Q: What is the target, and where is its site?

A: It is a glyoxalase from Dactylosporangium, possibly just one domain. The site spans strands, loops and a little helix. All structures and binding outcomes here come from computer modelling, not measurement.

Q: The binder is an antibody Fv, and these are the sequences.

Target: MTRTIAPSFEGVHHVAFTVRDLDKSIEWYRKVFQGDVVEGKLAHYGREWSGYAELVVEPRTGLTIGLHHNNANQGEEMDETRTGLDHISLKVDGRQGLQAWADWLDSLGIAHSGIQSMKEPFTFSTVVFRDIDNNQLEVIAVDV

Starting design: VH: QVQLQQPGAELVKPGASVKLSCKASGYISPFSFIHWVKQRPGHGLEWIGEINLESGKTNYNEKIQKKATLTADKSSSTAFMQLSSLTSEDSAVYYCARSISTAGFDVWGAGTTVTVSS VL: DILLTQSPAILSVSPGERVSFSCRASQSVDDKLHWYQQRTNGSPRLLIKYASMLVSGIPSRFSGSGSGTDFTLSINSVESEDIANYYCQQYYSGTVTFGSGTKLEIK

The two are predicted to dock like this:
């Protein structure tokens, strides 16, 4: 059977990180996103010996973040200069949404970039921050 | 975002059954549970049970399990509770509510008032 | 079964006062204890999840504390709109229990 168009999909189901301390990362993501923890651990399918994951769900959007304990992890921080994931970016509602995130991060004592505005390649503004493993997180508003 | 819609009232006779609906709109996580909560006039909140809309799996409060049967229609995002063998003790407001896993119930319906009278 | 005991049944305070609501579980529920407000003729509203996490849209005058078996909901400066019944709820290991509630009255 030959296809002429790519099969469909319905969006991003989840994003996952390997983390240094699973319990601390769960608590961090619960607090930052006011998230709900899914009961139960998920095995590393086909590699059950290597560790497991737990999920945090942001209840208003359904954004699902997987946090993986991996026995092979060497305990280093994320370094976006190495091949892999550079960051994730989350859309918010305009400059008001960006300011609300900056204020929220301030209230949690989490360092962030403040609102940074760009015009190229299109008009947008961002706030950037880091989790406890140095994974880069971004909120973005387009046309502002 | 997520909303739960319930009909406002049901008038039923003793011994009859009634089927209450709870229609979810907005984003529904596969980890979401729909809960049913009973509140008699002047009383507190009593948990009846839960159902996962995705899987249809249920869990009931043991004291009232024979009274209520929970079902779901995934295609319409609607949860149902059937109450059977109604008595005056079943006259109450019945709420539906949503949780993600074991978190709090962050979305509530307006409740359906069931009145059991002859 | 996990029982939740709320005390007192009625709290009567003046506007601007601090008030605390007590909830005691018959066995540990870790942090799986949530707090709700229900105004007359209204649906319950989630205030605090996981014992101490304030829900988005809830005024900062509300706070929660405790773990295990002893939990407290506090309002640091009561306002007239806070007149309601307050319920604690556990959701530990797939079972749910509500406390009997505490009614807040304003003098």
């Amino acid at each position: 059977m030959t296809r002429t168009i790519a099969p469909s999909f319905e969006g991003v189901h989840h994003v996952a990180f390997t983390v240094r301390d699973l319990d601390k990362s769960i608590e961090w993501y619960r607090k930052v996103f006011q998230g709900d923890v899914v009961e139960g651990k998920l095995a590393h399918y086909g590699r059950e010996w290597s560790g497991y994951a737990e999920l945090v769900v942001e209840p208003r959007t359904g954004l699902t973040i997987g946090l993986h304990h991996n026995n092979a992890n060497q305990g280093e921080e994320m370094d976006e200069t190495r091949t892999g994931l550079d960051h994730i970016s989350l859309k918010v509602d305009g400059r008001q949404g960006l300011q609300a995130w900056a204020d929220w991060l301030d209230s949690l004592g989490i360092a962030h970039s403040g609102i940074q505005s760009m015009k190229e390649p299109f008009t947008f503004s961002t706030v950037v921050f880091r989790d406890i493993d140095n994974n880069q997180l971004e909120v973005i508003a387009v046309d502002v | 975002q997520v909303q739960l819609q319930q009909p406002g009232a049901e008038l039923v006779k003793p011994g009859a059954s009634v089927k209450l609906s709870c229609k979810a709109s907005g984003y529904i996580s596969p980890f979401s549970f729909i809960h049913w909560v009973k509140q008699r006039p002047g009383h507190g909140l009593e948990w009846i049970g839960e159902i996962n809309l995705e899987s249809g799996k249920t869990n009931y409060n043991e004291k009232i399990q024979k009274k209520a049967t929970l079902t779901a229609d995934k295609s319409s995002s609607t949860a149902f509770m059937q109450l059977s063998s109604l008595t005056s003790e079943d006259s109450a407001v019945y709420y539906c509510a949503r949780s993600i896993s074991t978190a709090g119930f962050d979305v509530w319906g307006a409740g359906t008032t069931v009145t059991v009278s002859s | 079964d996990i029982l939740l005991t709320q005390s007192p049944a009625i709290l009567s305070v003046s506007p601007g006062e601090r008030v605390s609501f007590s909830c005691r579980a018959s066995q540990s529920v870790d942090d799986k204890l949530h707090w709700y407000q229900q105004r007359t003729n209204g649906s319950p509203r989630l205030l605090i999840k996981y014992a101490s996490m304030l829900v988005s849209g809830i005024p900062s005058r509300f706070s929660g504390s405790g773990s295990g078996t002893d939990f407290t909901l506090s309002i640091n400066s009561v306002e007239s709109e806070d007149i309601a019944n307050y319920y604690c709820q556990q959701y530990y290991s797939g079972t749910v229990t509500f406390g009997s509630g505490t009614k807040l009255e304003i003098k």

How are residues named?

A: Numbering is sequential along each chain. Binder residues carry HC (heavy chain) or LC (light chain); the others belong to the target. The incumbent is the best design so far, and each candidate is built on it and compared with it.

Q: HC F31 rests on V38 and L55, while HC S101 touches V38 and hydrogen-bonds to the E39 backbone. Claim: HC F31M with HC S101I is a better predicted binder. Agree or disagree?

A: Disagree; it is predicted to bind far worse. No reliable pose emerges, so contacts cannot explain why, and neither mutation is kept.

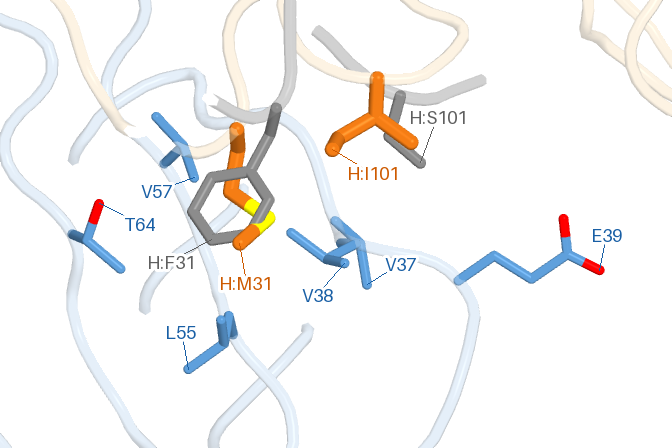
HC F31M and HC S101I near V38, E39 and L55, with old side chains gray, new ones orange and target residues blue. In every panel, a dashed line is a polar contact in that particular model; the description keeps to bonds found in a majority of the models.

Q: HC A103 lies against D36, and LC S56 hydrogen-bonds to R60. Is predicted binding lost with HC A103G plus LC S56F?

A: No, there is a large gain, making this the incumbent. The glycine only grazes D36, while the phenylalanine lies against R60. Aromatic rings often pair well with arginine, though either mutation could contribute.

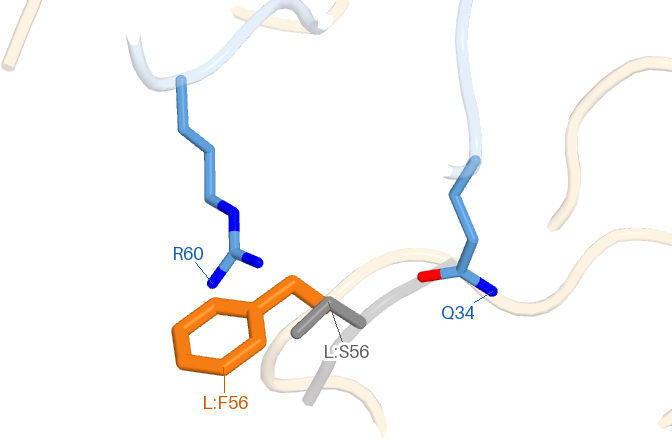
LC S56F with Q34 and R60.

Q: LC F56 now contacts R60. Is LC F56L predicted to strengthen or weaken binding?

A: To weaken it, so phenylalanine stays. Leucine still reaches R60, suggesting that a flat aromatic face matters beyond simple hydrophobicity.

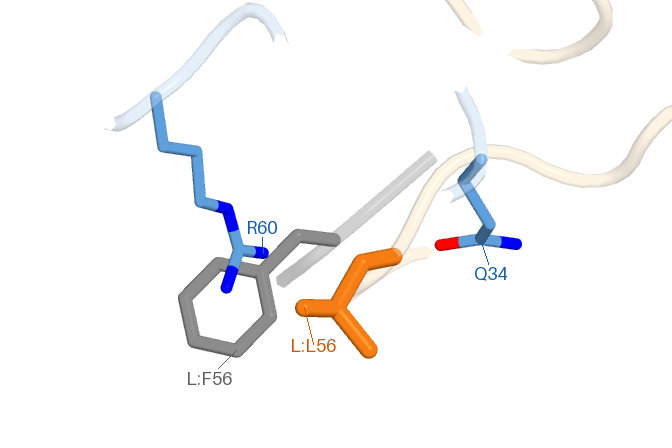
LC F56L with Q34 and R60.

Q: HC S101 touches V38 and bonds to the V37 and E39 backbones; the LC L54 backbone bonds to Q34. Characterise the predicted outcome of HC S101G with LC L54E.

A: Essentially unchanged binding, and the incumbent stands. The Q34 bond survives, needing no particular side chain. Glycine gives up the serine's bonds, but a new backbone bond between HC T102 and V37 may compensate.

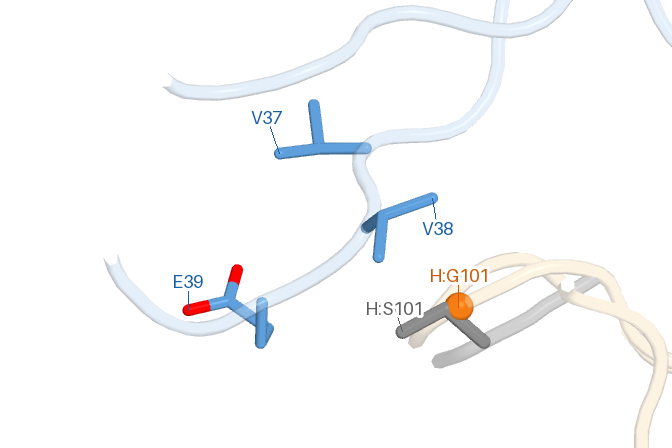
HC S101G with V37, V38 and E39.

Q: HC F31 covers V38 and L55. True or false: HC F31V would boost predicted affinity.

A: False; it goes down, and the mutation is dropped. Valine keeps V38 but loses L55, probably being too short to span this hydrophobic patch.

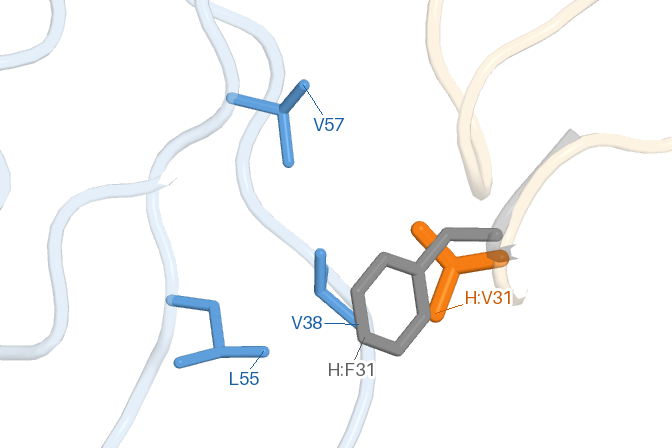
HC F31V with V38, L55 and V57.

Q: HC S29 brushes V57, and HC R98 hydrogen-bonds to the P59 backbone. Claim: HC S29L with HC R98K is a better predicted binder. Agree?

A: Disagree; it is predicted to bind worse and is set aside. Leucine gains P59 and G62, but lysine makes no lasting contact. Losing the arginine's bond may outweigh the added packing, though the mutations are not separated.

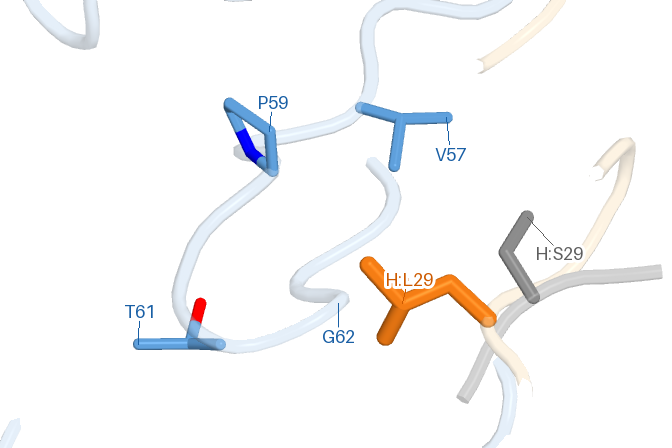
HC S29L with V57, P59 and G62.

Q: LC F56 sits against R60. Is predicted binding lost with LC F56W?

A: No, it is preserved, without displacing the incumbent. Tryptophan keeps R60 and adds a backbone hydrogen bond with Q34. Either ring seems able to serve the arginine.

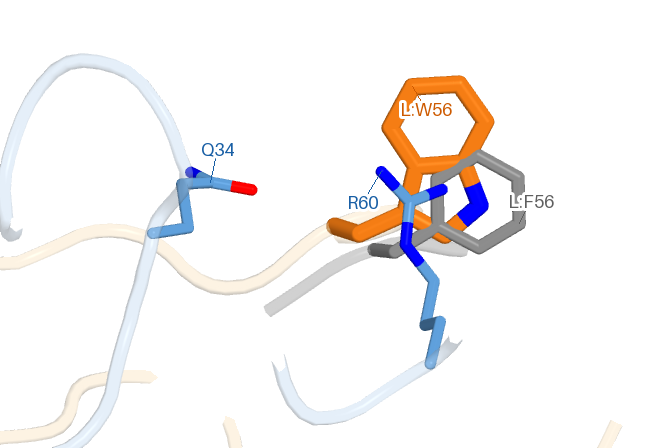
LC F56W with Q34 and R60.

Q: LC Y50 contacts R30 and D36 and bonds to the V37 backbone. Is LC Y50E predicted to strengthen or weaken binding?

A: To weaken it, so tyrosine stays. Glutamate forms a salt bridge with R30 but brings negative charge beside D36, and HC S101 loses its packing against V38. Repulsion and the missing ring probably outweigh the bridge.

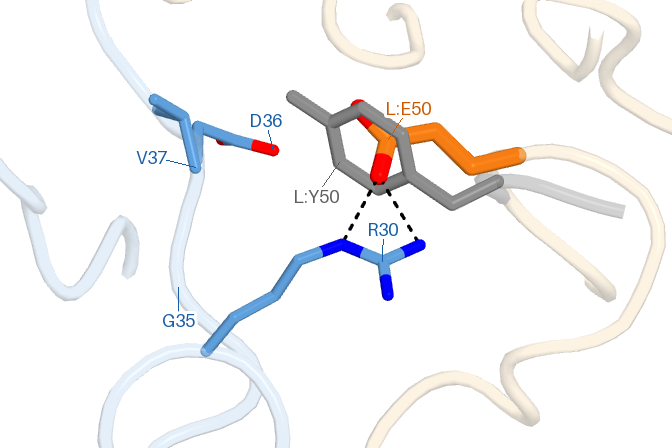
LC Y50E with R30, D36 and V37.

Q: HC I100 nestles against D36, V57 and P59, while HC S101 engages V37, V38 and E39. Characterise the predicted outcome of HC I100L with HC S101T.

A: Severely impaired binding, so both are discarded. The model finds no dependable pose. Such conservative changes hint that this part of CDR-H3 is sensitive to shape, but the cause is unresolved.

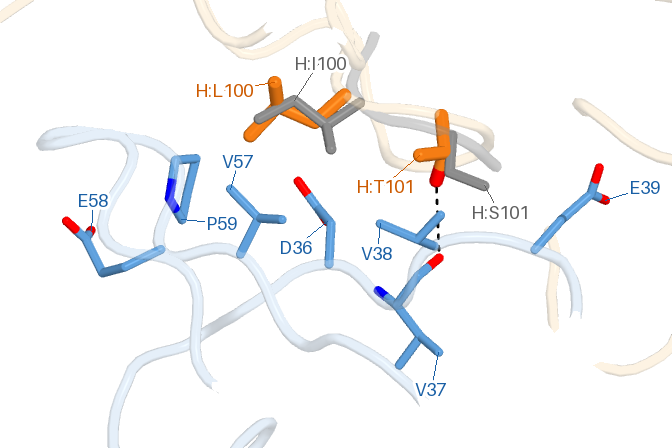
HC I100L and HC S101T with D36, V38, E39, V57 and P59.

Q: LC M53 lies along R30 and Q34, and LC F56 against R60. True or false: LC M53Q with LC F56W would boost predicted affinity.

A: False; it goes down, and the incumbent holds. Tryptophan retains R60; glutamine touches and hydrogen-bonds to R30 but loses Q34. Since LC F56W alone is neutral, glutamine is the likely cause, perhaps by sacrificing nonpolar packing.

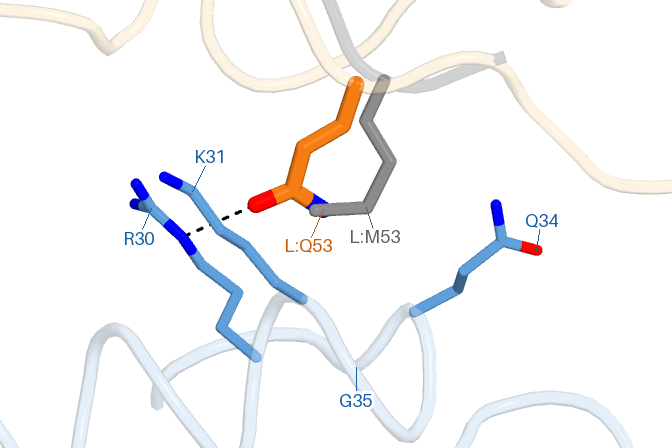
LC M53Q with R30 and Q34.

Q: HC P30 only skims H13. Claim: HC P30T is a better predicted binder. Agree?

A: Agree, it is predicted to bind better and becomes the incumbent. Threonine hydrogen-bonds to H13, plausibly supplying a polar partner that proline cannot.

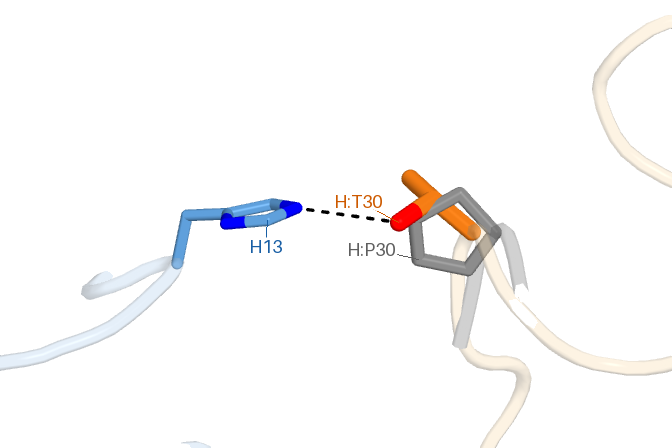
HC P30T with H13.

Q: HC T30 now bonds to H13. Is predicted binding lost with HC T30Q?

A: No, it is about equal, and threonine stays. Glutamine also bonds to H13, although HC F31 loses its contact with that histidine. The bond seems to matter more than which residue supplies it.

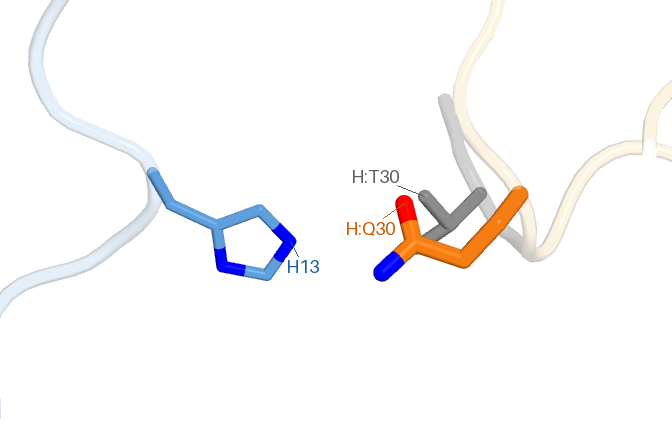
HC T30Q with H13.

Q: In this incumbent, LC Y50 contacts R30 and D36 and hydrogen-bonds to D36; LC V55 has no persistent target contact. Is LC Y50W with LC V55A predicted to strengthen or weaken binding?

A: To strengthen it, and both are carried forward. Tryptophan keeps the tyrosine's contacts, alanine stays clear of the target, and LC F56 gains Q34 and P59. CDR-L2 may settle more snugly, but neither mutation can be credited alone.

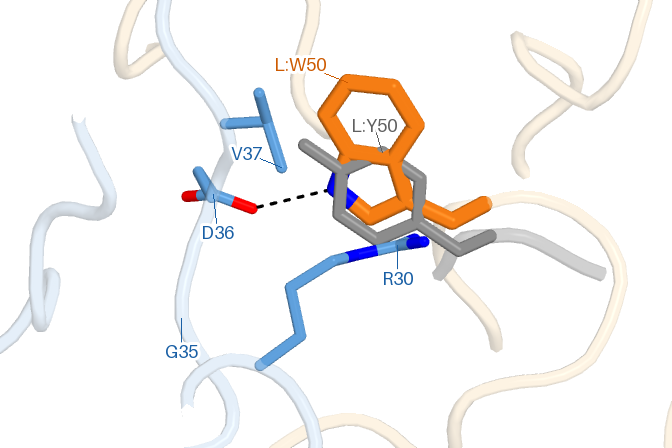
LC Y50W with R30, D36 and V37.

Q: HC S101 touches V38 and bonds to the E39 backbone; LC F56 contacts Q34, P59 and R60. Characterise the predicted outcome of HC S101G with LC F56Y.

A: Greatly impaired binding, so neither is kept. Glycine disengages, and tyrosine retains only R60. HC S101G is tolerated in its earlier pairing, so the tyrosine or the absence of a compensating backbone bond may be responsible.

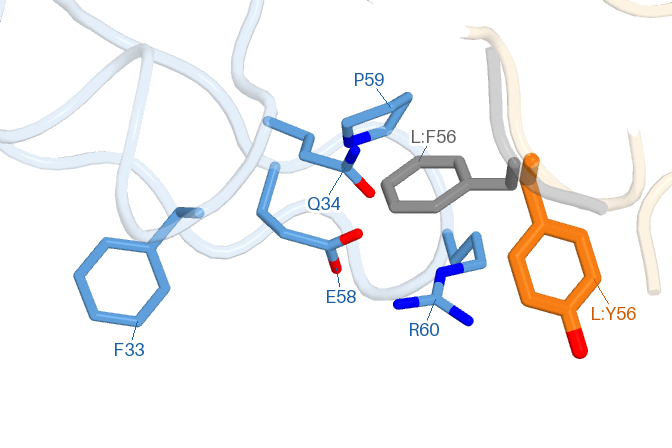
LC F56Y with Q34, P59 and R60.

Q: HC I100 meets D36, V57 and P59, while HC T102 hardly reaches E39. True or false: HC I100W with HC T102Y would boost predicted affinity.

A: False; it falls sharply, and the incumbent remains. Tryptophan adds G62 and a bond to the P59 backbone, and tyrosine touches and bonds to E39, while LC M53 loses R30. The contacts explain this poorly; the added bulk might shift the fit.

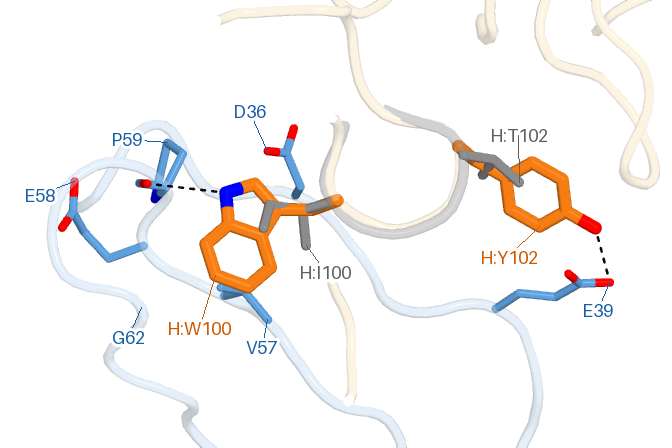
HC I100W and HC T102Y with D36, E39, V57, P59 and G62.

Q: HC F31 now spans H13, V38 and L55. Claim: HC F31L is a better predicted binder. Agree?

A: Disagree; it is predicted to bind worse and is dropped. Like valine, leucine holds only V38, suggesting that the patch needs the ring's breadth.

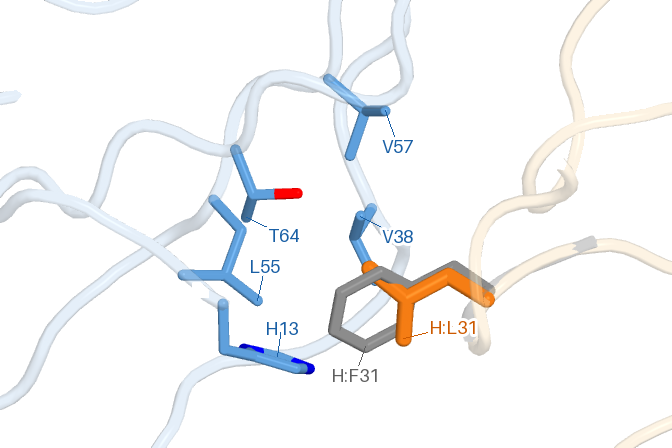
HC F31L with H13, V38 and L55.

Q: HC T102 has just a glancing contact with E39. Is predicted binding lost with HC T102R?

A: No, it is preserved, and the incumbent stays. Arginine leans on E39 without forming a salt bridge, which may explain why the opposite charge adds little.

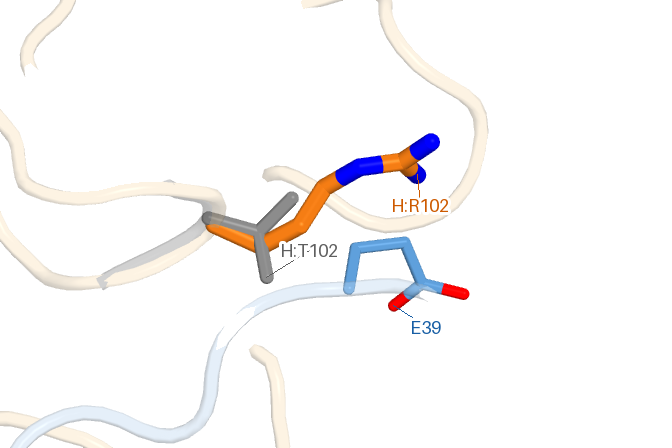
HC T102R with E39.

Q: Which design is best overall?

A: The one carrying HC P30T and HC A103G with LC Y50W, LC V55A and LC S56F. It is predicted to bind far better than the start, with a confidently modelled interface.

Final design: VH: QVQLQQPGAELVKPGASVKLSCKASGYISTFSFIHWVKQRPGHGLEWIGEINLESGKTNYNEKIQKKATLTADKSSSTAFMQLSSLTSEDSAVYYCARSISTGGFDVWGAGTTVTVSS VL: DILLTQSPAILSVSPGERVSFSCRASQSVDDKLHWYQQRTNGSPRLLIKWASMLAFGIPSRFSGSGSGTDFTLSINSVESEDIANYYCQQYYSGTVTFGSGTKLEIK

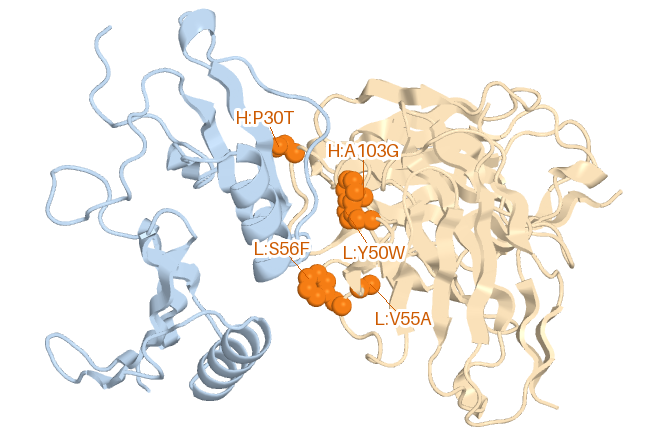
The final complex, with the target pale blue, the binder pale orange and side chains that differ from the start as orange spheres.

Q: What does this target want from a binder?

A: The predictions favor aromatic rings in three places: HC F31 across H13, V38 and L55, LC W50 against R30 and D36, and LC F56 against Q34, P59 and R60. They also favor a hydrogen-bonding partner for H13 at HC 30, and methionine over glutamine at LC 53.

In CDR-H3, they support keeping HC R98 bonded to the P59 backbone, HC I100 against D36, V57 and P59, and the small HC S101 beside V38 and E39, though these change only in paired mutations. Salt bridges join LC D31 to R30, LC K32 to E39 and LC K49 to D36, but their importance is untested.

The predictions disfavor aliphatic replacements at HC 31 or LC 56, an acid at LC 50, and the pairs that enlarge HC 100 or HC 101. Extra contacts alone do not guarantee better predicted binding.